Client: The target is a DUF4253 domain-containing protein from an unclassified Nocardiopsis.

Target sequence: MNTEEAVERLEEHITNTVAVLPETLELEPVGPVIKGASCDDPTDGGSQDRVMAARSYWLTGLPVEDNEANAELLHQYWTDHGYVMVHDDRPDDMYIAVRNEEDAFSLALRSNIDGKLSISASSPCFWPEGTPPA

Starting nanobody: EVQLVESGGGLVQAGGSLRLSCAASGFTLEDSDVYWYRQAPGKEREWVAAILLFPGPLYADSVKGRFTISRDNSKNTVYLQMNSLKPEDTAVYYCNVIVFKSDAPEEEYWGQGTQVTVSS

In silico complex, binder last:
Amino acid sequence: MNTEEAVERLEEHITNTVAVLPETLELEPVGPVIKGASCDDPTDGGSQDRVMAARSYWLTGLPVEDNEANAELLHQYWTDHGYVMVHDDRPDDMYIAVRNEEDAFSLALRSNIDGKLSISASSPCFWPEGTPPA
Amino acid sequence: EVQLVESGGGLVQAGGSLRLSCAASGFTLEDSDVYWYRQAPGKEREWVAAILLFPGPLYADSVKGRFTISRDNSKNTVYLQMNSLKPEDTAVYYCNVIVFKSDAPEEEYWGQGTQVTVSS
């Protein structure tokens, strides 16, 4: 998996996840599409040349009063599609974080203080060119 | 009044260090997502570093090992420590804040920028 493929897979994880939400949903970008972010994990024995990608969106077009129901739809989708729960801080905090067991991509649902939902996705570490350098 | 102000830029020789500050007033940076960007003349703005709730601090490959982002909630400030500066780090640096846990009128704030110039 190279950088372009990692970004495509982030978007696929997000698109498939939010497809369970009402058709009024619109995705509004939050921050940049992060490409080539340094994967600095000295404990996994990996090279310092690996990178990761990440992306976030606001989930707009959803009534705030539906947040609990919509979070449960996402939770159910993730549970049914090979994601494991890393965090689920409900009801104290609208924060759910998951990791896909097949490809190690991670997603998180967060709310701001006004109840506006956001979704984020991040890749595992990968080689920018798809294979270790020669 | 709500403000986000960068400071700490300046002129420094190659190999030198600077610490940029991104200070908020009128809202709390705690649990906010904070991005640092830079823009050199004639170039597009590029992402440099981020301090996020998840997955945590991230760095562009070009600054890895040289820059460190940190948060001091007691001063309501995010820092970008820039070490081993190179002429190619010359740019206007901006912070961008996405607010989650604070009672702020906007969801997103940008600073006005602080100039960093690295001479060879």

Consultant: The structures and the direction of every binding change are computational predictions, unconfirmed by measurement.

Client: What does Phe100Trp do in the binder's CDR3?

Consultant: Predicted binding is much weaker. Phe100 rests against target Trp58, Arg110 and Asn112, with a backbone hydrogen bond to Ile113. The larger indole may crowd this site, but the mutant cannot be placed reliably enough to tell.

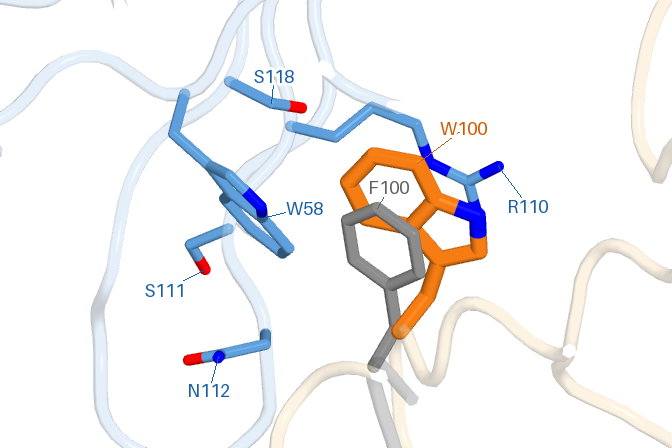
Phe100Trp is shown with the old side chain gray, the new one orange, and target Trp58, Arg110 and Asn112 among the blue residues. These views use one predicted model apiece and draw its polar contacts as dashes; the text follows the consensus of the predictions, so the two can differ.

Client: What about Asp33Glu + Tyr35Gly + Ile98Gln?

Consultant: This mutant scores far below the parent and has no dependable binding geometry. In the parent's CDR1, Asp33 forms a salt bridge with target Arg110, and Tyr35 covers target Gly31 and Pro32. Ile98 in CDR3 meets target Val30 and Trp58. Lengthening the acid, removing the ring or making a hydrophobic contact polar could each be responsible.

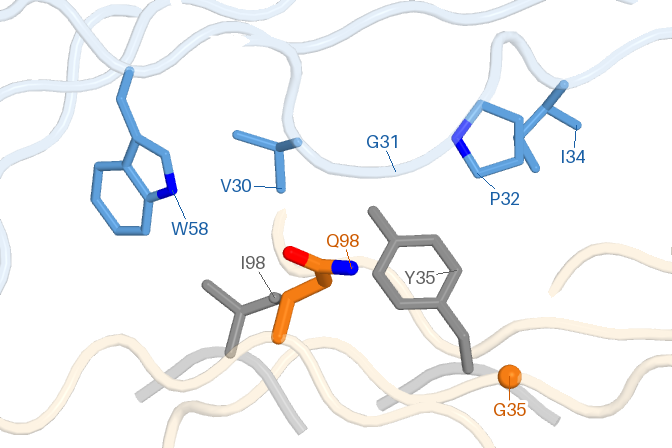
Tyr35Gly and Ile98Gln appear beside target Val30, Gly31, Pro32 and Trp58.

Client: And Asp103Arg, in CDR3?

Consultant: Predicted binding is improved, so this becomes the parent. The aspartate only grazes target Ile113, whereas arginine lies against it and forms a salt bridge with target Asp114. Reversing the charge probably turns repulsion into attraction.

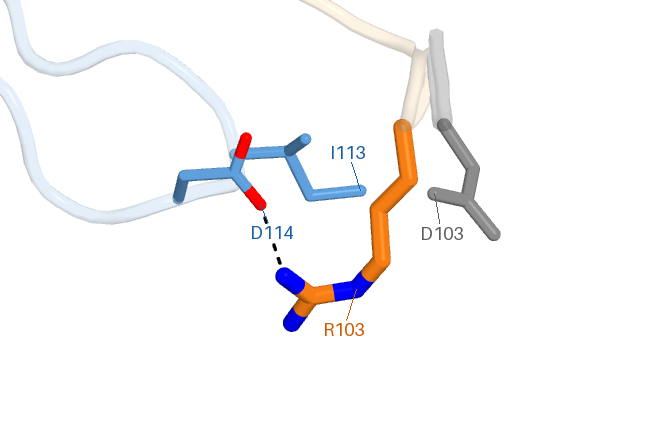
Asp103Arg is drawn with target Ile113 and Asp114.

Client: How does Phe100Trp fare on this parent?

Consultant: It is computed to be strongly unfavorable. Tryptophan keeps the phenylalanine's contacts and adds target Ser118. Binder Glu107 also reaches target Trp58, while binder Leu53 loses its packing against target Arg110. These contacts hardly explain so large a drop, though the bigger ring may strain the fit.

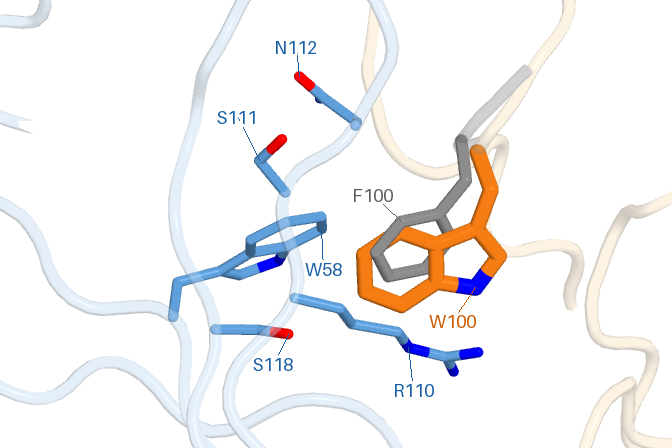
Phe100Trp sits among target Trp58, Arg110, Ser111, Asn112 and Ser118.

Client: What happens with Glu107Asp in CDR3?

Consultant: Predicted binding is essentially unchanged, and Glu107 stays. Both acids form a salt bridge with target Lys116. The shorter one also touches target Trp58 and hydrogen-bonds to Asn112, without evident benefit.

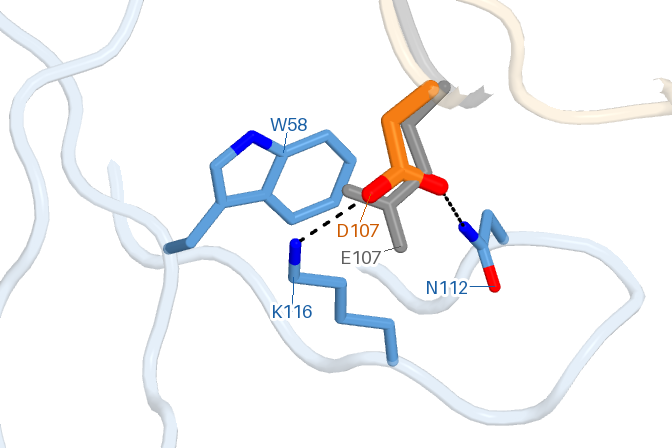
Glu107Asp is shown with target Trp58, Asn112 and Lys116.

Client: And Phe54Trp + Pro55Leu + Tyr59Leu, in CDR2?

Consultant: Predicted binding is stronger, and all three carry forward. Where Phe54 touches target Ser106, tryptophan spreads across Ala108, Arg110, Ser120, Ala121 and Ser122 on the target's strands. Pro55 only brushes target Met52, but leucine packs against both Met52 and Ser122. Position 59 keeps its backbone hydrogen bond to target Ser38.

Elsewhere, binder Asp61 meets target Val51, binder Lys64 pairs with target Asp49, and binder Lys101 hydrogen-bonds to the backbone of target Ser111. Broader packing plausibly helps, but no single mutation can take the credit.

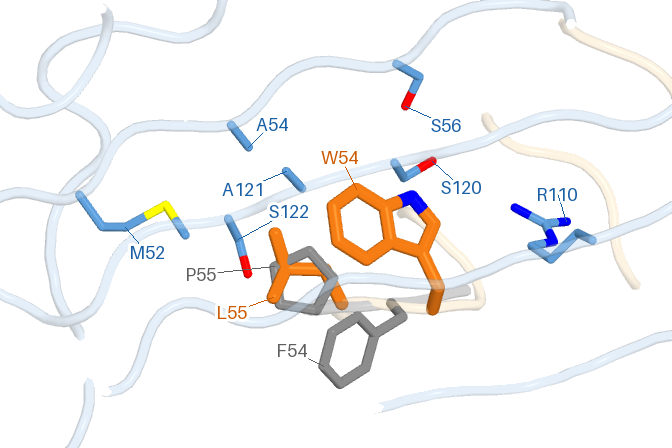
Phe54Trp and Pro55Leu appear with target Met52, Arg110, Ser120, Ala121 and Ser122.

Client: What comes of Tyr35Phe + Lys101Tyr + Glu107Gly?

Consultant: Predicted binding is greatly reduced. CDR3 loses the salt bridges from Lys101 to target Asp93 and from Glu107 to target Lys116. The binder shifts, and its ring at 35 moves from target Gly31 and Pro32 to Val30. Framework Tyr37 and Trp47 lose target Pro32 and Ala37, respectively. The missing charges may matter, but their effect cannot be separated from that of the missing hydroxyl.

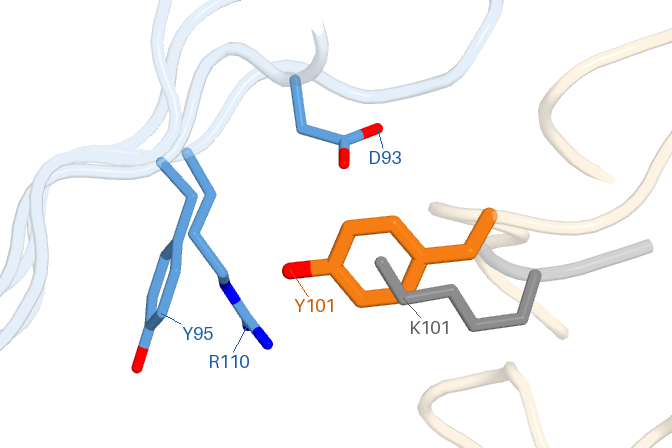
Lys101Tyr is drawn near target Asp93, Tyr95 and Arg110, with the old binder overlaid on the new pose.

Client: How about Tyr35Phe + Trp54Tyr + Leu55Asp?

Consultant: It scores far below the parent, with no trustworthy placement. It removes the hydroxyl at 35, shrinks the ring covering the target's strands, and puts a charge where leucine meets target Met52. Burying an acid there could be costly, though any of the three may contribute.

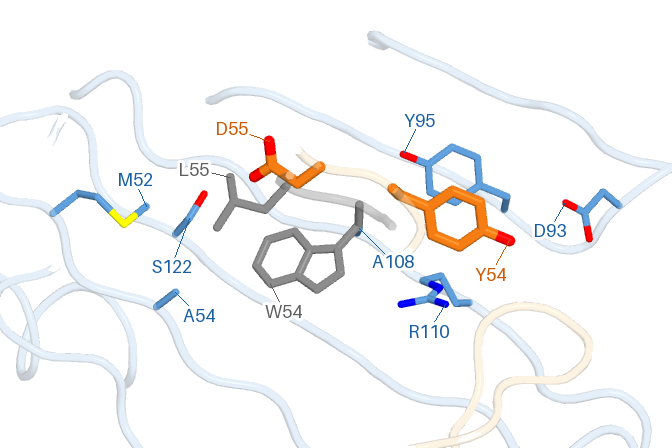
Trp54Tyr and Leu55Asp are overlaid on the parent's pose near target Met52, Tyr95, Arg110 and Ser122.

Client: And Tyr35Ser alone?

Consultant: Predicted binding is much weaker, and no convincing complex emerges. Serine keeps a hydroxyl but is too short to replace the ring over target Gly31 and Pro32, which suggests that this loop needs a broad packing partner.

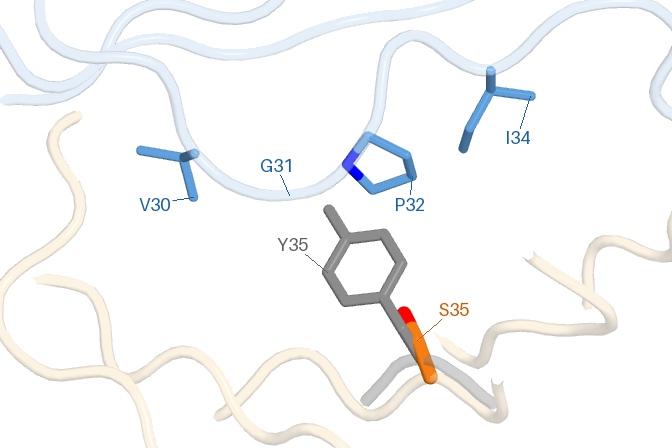
Tyr35Ser is overlaid on the parent's pose beside target Val30, Gly31, Pro32 and Ile34.

Client: What does Asp33Asn do?

Consultant: It is computed to be highly unfavorable. The neutral amide loses the salt bridge to target Arg110 and finds no lasting partner. Binder Leu55, Phe100 and Lys101 also lose contacts. Since the size hardly changes, charge is the likely cause.

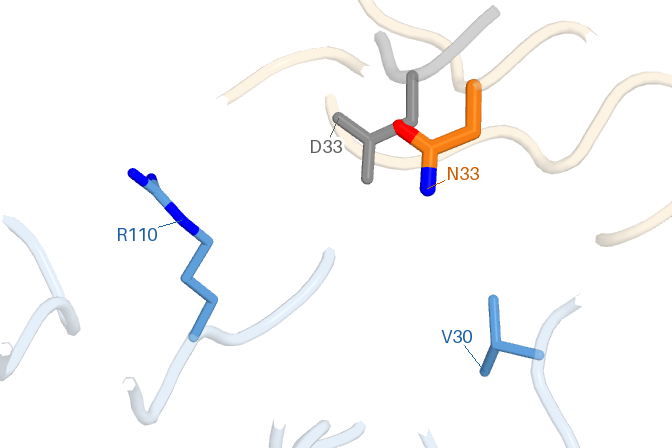
Asp33Asn appears with target Val30 and Arg110.

Client: And Leu53Ile, in CDR2?

Consultant: Predicted binding is about the same, so the parent stays. Both isomers merely skim target Arg110, and moving the branch seems to add nothing.

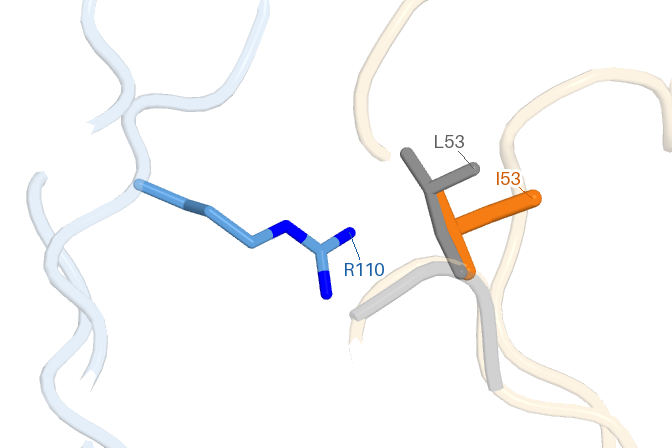
Leu53Ile is shown beside target Arg110.

Client: What about Leu52Phe + Leu55Ala + Val99Leu?

Consultant: Predicted binding is reduced. Phe52 gains packing against target Ile34, but Ala55 gives up target Met52 and Ser122. Neighboring Trp54 trades target Ala121 and Ser122 for Ala54, while position 99 remains peripheral. Lost packing around 55 may outweigh the gain, although this mutant does not isolate it.

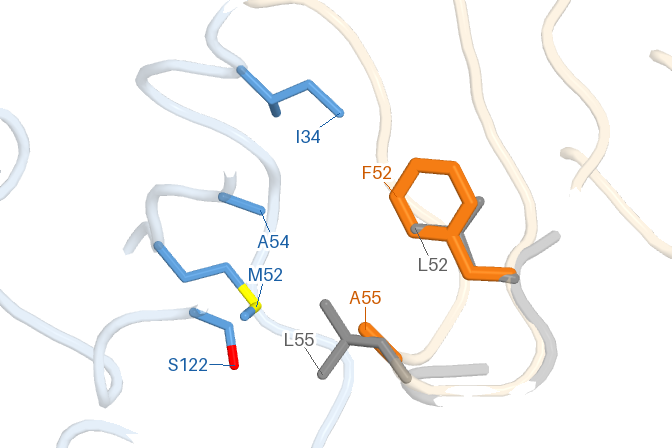
Leu52Phe and Leu55Ala are drawn with target Ile34, Met52, Ala54 and Ser122.

Client: How does Leu55Phe compare?

Consultant: It scores far below the parent. The ring keeps target Met52 but loses Ser122, while binder Trp54 and Phe100 lose target Ala121 and Ser118, respectively. A rigid, flat ring probably fits this space less well than branched leucine.

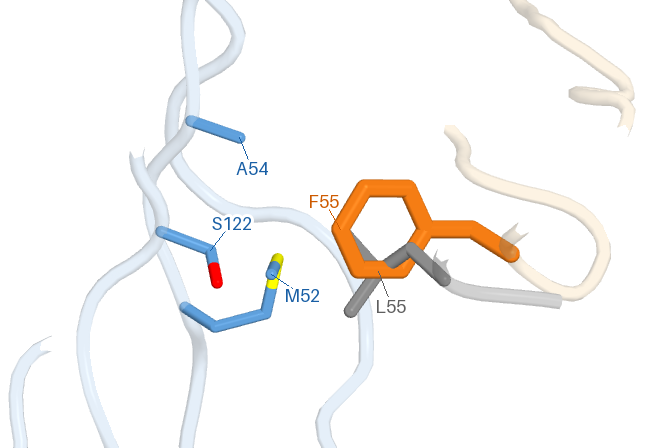
Leu55Phe sits beside target Met52, Ala54 and Ser122.

Client: And Leu53Phe?

Consultant: Predicted binding is stronger, making this the parent. Phenylalanine lies against target Tyr95 and Arg110, where leucine scarcely reaches the arginine. The backbone of binder Asp31 also hydrogen-bonds to that arginine, although binder Trp54 loses contact with it and binder Lys101 loses its bond to target Ser111. An aromatic face plausibly suits both the tyrosine ring and the flat, positive guanidinium group.

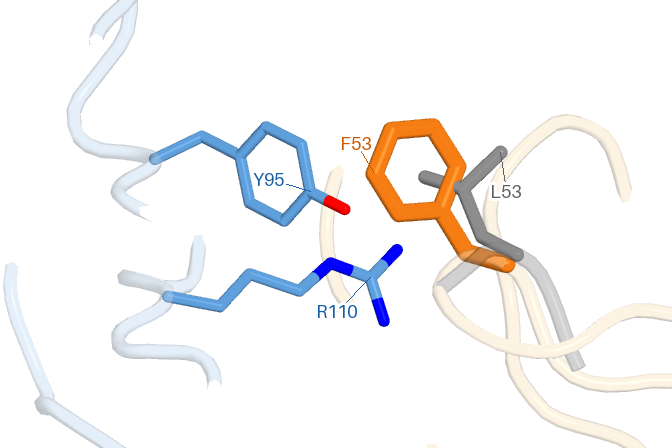
Leu53Phe appears with target Tyr95 and Arg110.

Client: What does Val99Met do in CDR3?

Consultant: It is computed to be unfavorable. Either side chain makes only glancing contact with target Trp58 and Asn112, so the contacts do not explain the drop.

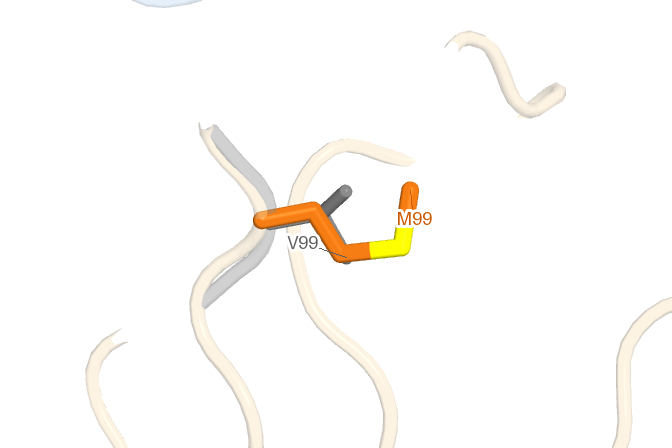
Val99Met is shown with no target residue near enough to draw.

Client: And Phe100Asp?

Consultant: Predicted binding is weaker. Aspartate gains a salt bridge to target Arg110 and keeps the backbone bond to Ile113, but loses packing against Trp58, Ser111, Asn112 and Ser118. The charge pair apparently cannot make up for the ring.

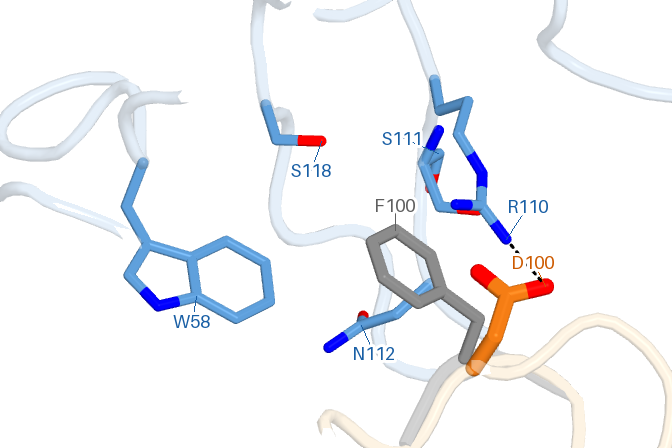
Phe100Asp is drawn among target Trp58, Arg110, Ser111, Asn112 and Ser118.

Client: What about Leu55Phe + Leu59Ile + Phe100Leu?

Consultant: Predicted binding is sharply reduced. Positions 59 and 100 keep their backbone bonds, but Leu100 loses the ring's packing, Phe55 loses target Ser122, and binder Phe53 leaves target Tyr95. Leu55Phe is already unfavorable alone, so the share of the other mutations is uncertain.

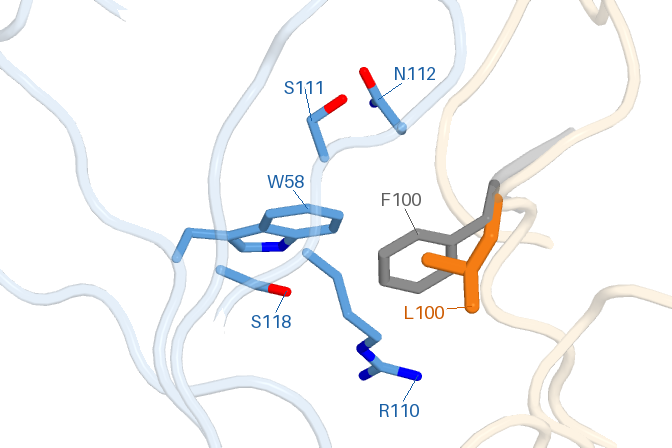
Phe100Leu appears with target Trp58, Arg110, Ser111, Asn112 and Ser118.

Client: Which design comes out best overall?

Consultant: The one carrying Leu53Phe + Phe54Trp + Pro55Leu + Tyr59Leu + Asp103Arg. Its predicted binding is far stronger than the starting nanobody's, and its interface is modelled with confidence.

Final sequence: EVQLVESGGGLVQAGGSLRLSCAASGFTLEDSDVYWYRQAPGKEREWVAAILFWLGPLLADSVKGRFTISRDNSKNTVYLQMNSLKPEDTAVYYCNVIVFKSRAPEEEYWGQGTQVTVSS

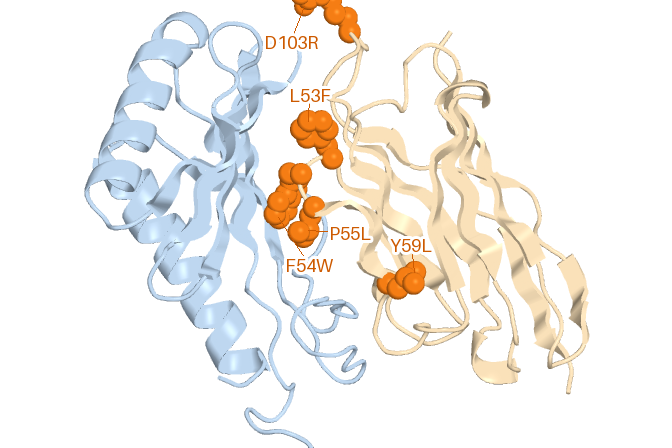
The whole complex shows the target in pale blue and the binder in pale orange, with mutated side chains as orange spheres.

Client: So what does this target want from a binder?

Consultant: The predictions favor surrounding target Arg110 with aspartate at binder position 33 and phenylalanines at 53 and 100. Next to these, they favor tryptophan at 54 across the target's strands, together with leucine at 55 against target Met52. Binder Tyr35, Tyr37 and Trp47 cover the loop around target Pro32, while binder Ile98 meets target Val30 and Trp58.

In CDR3, the favored design matches charges: Lys101 with target Asp93, Arg103 with target Asp114, and either acid at 107 with target Lys116. Position 59 bonds through its backbone with each side chain tried.

The predictions argue against neutralizing Asp33, shrinking Tyr35, placing phenylalanine at 55 or methionine at 99, and exchanging Phe100 for a larger ring or an acid. Extra bulk appears useful only where it fits, and extra contacts alone do not ensure stronger predicted binding.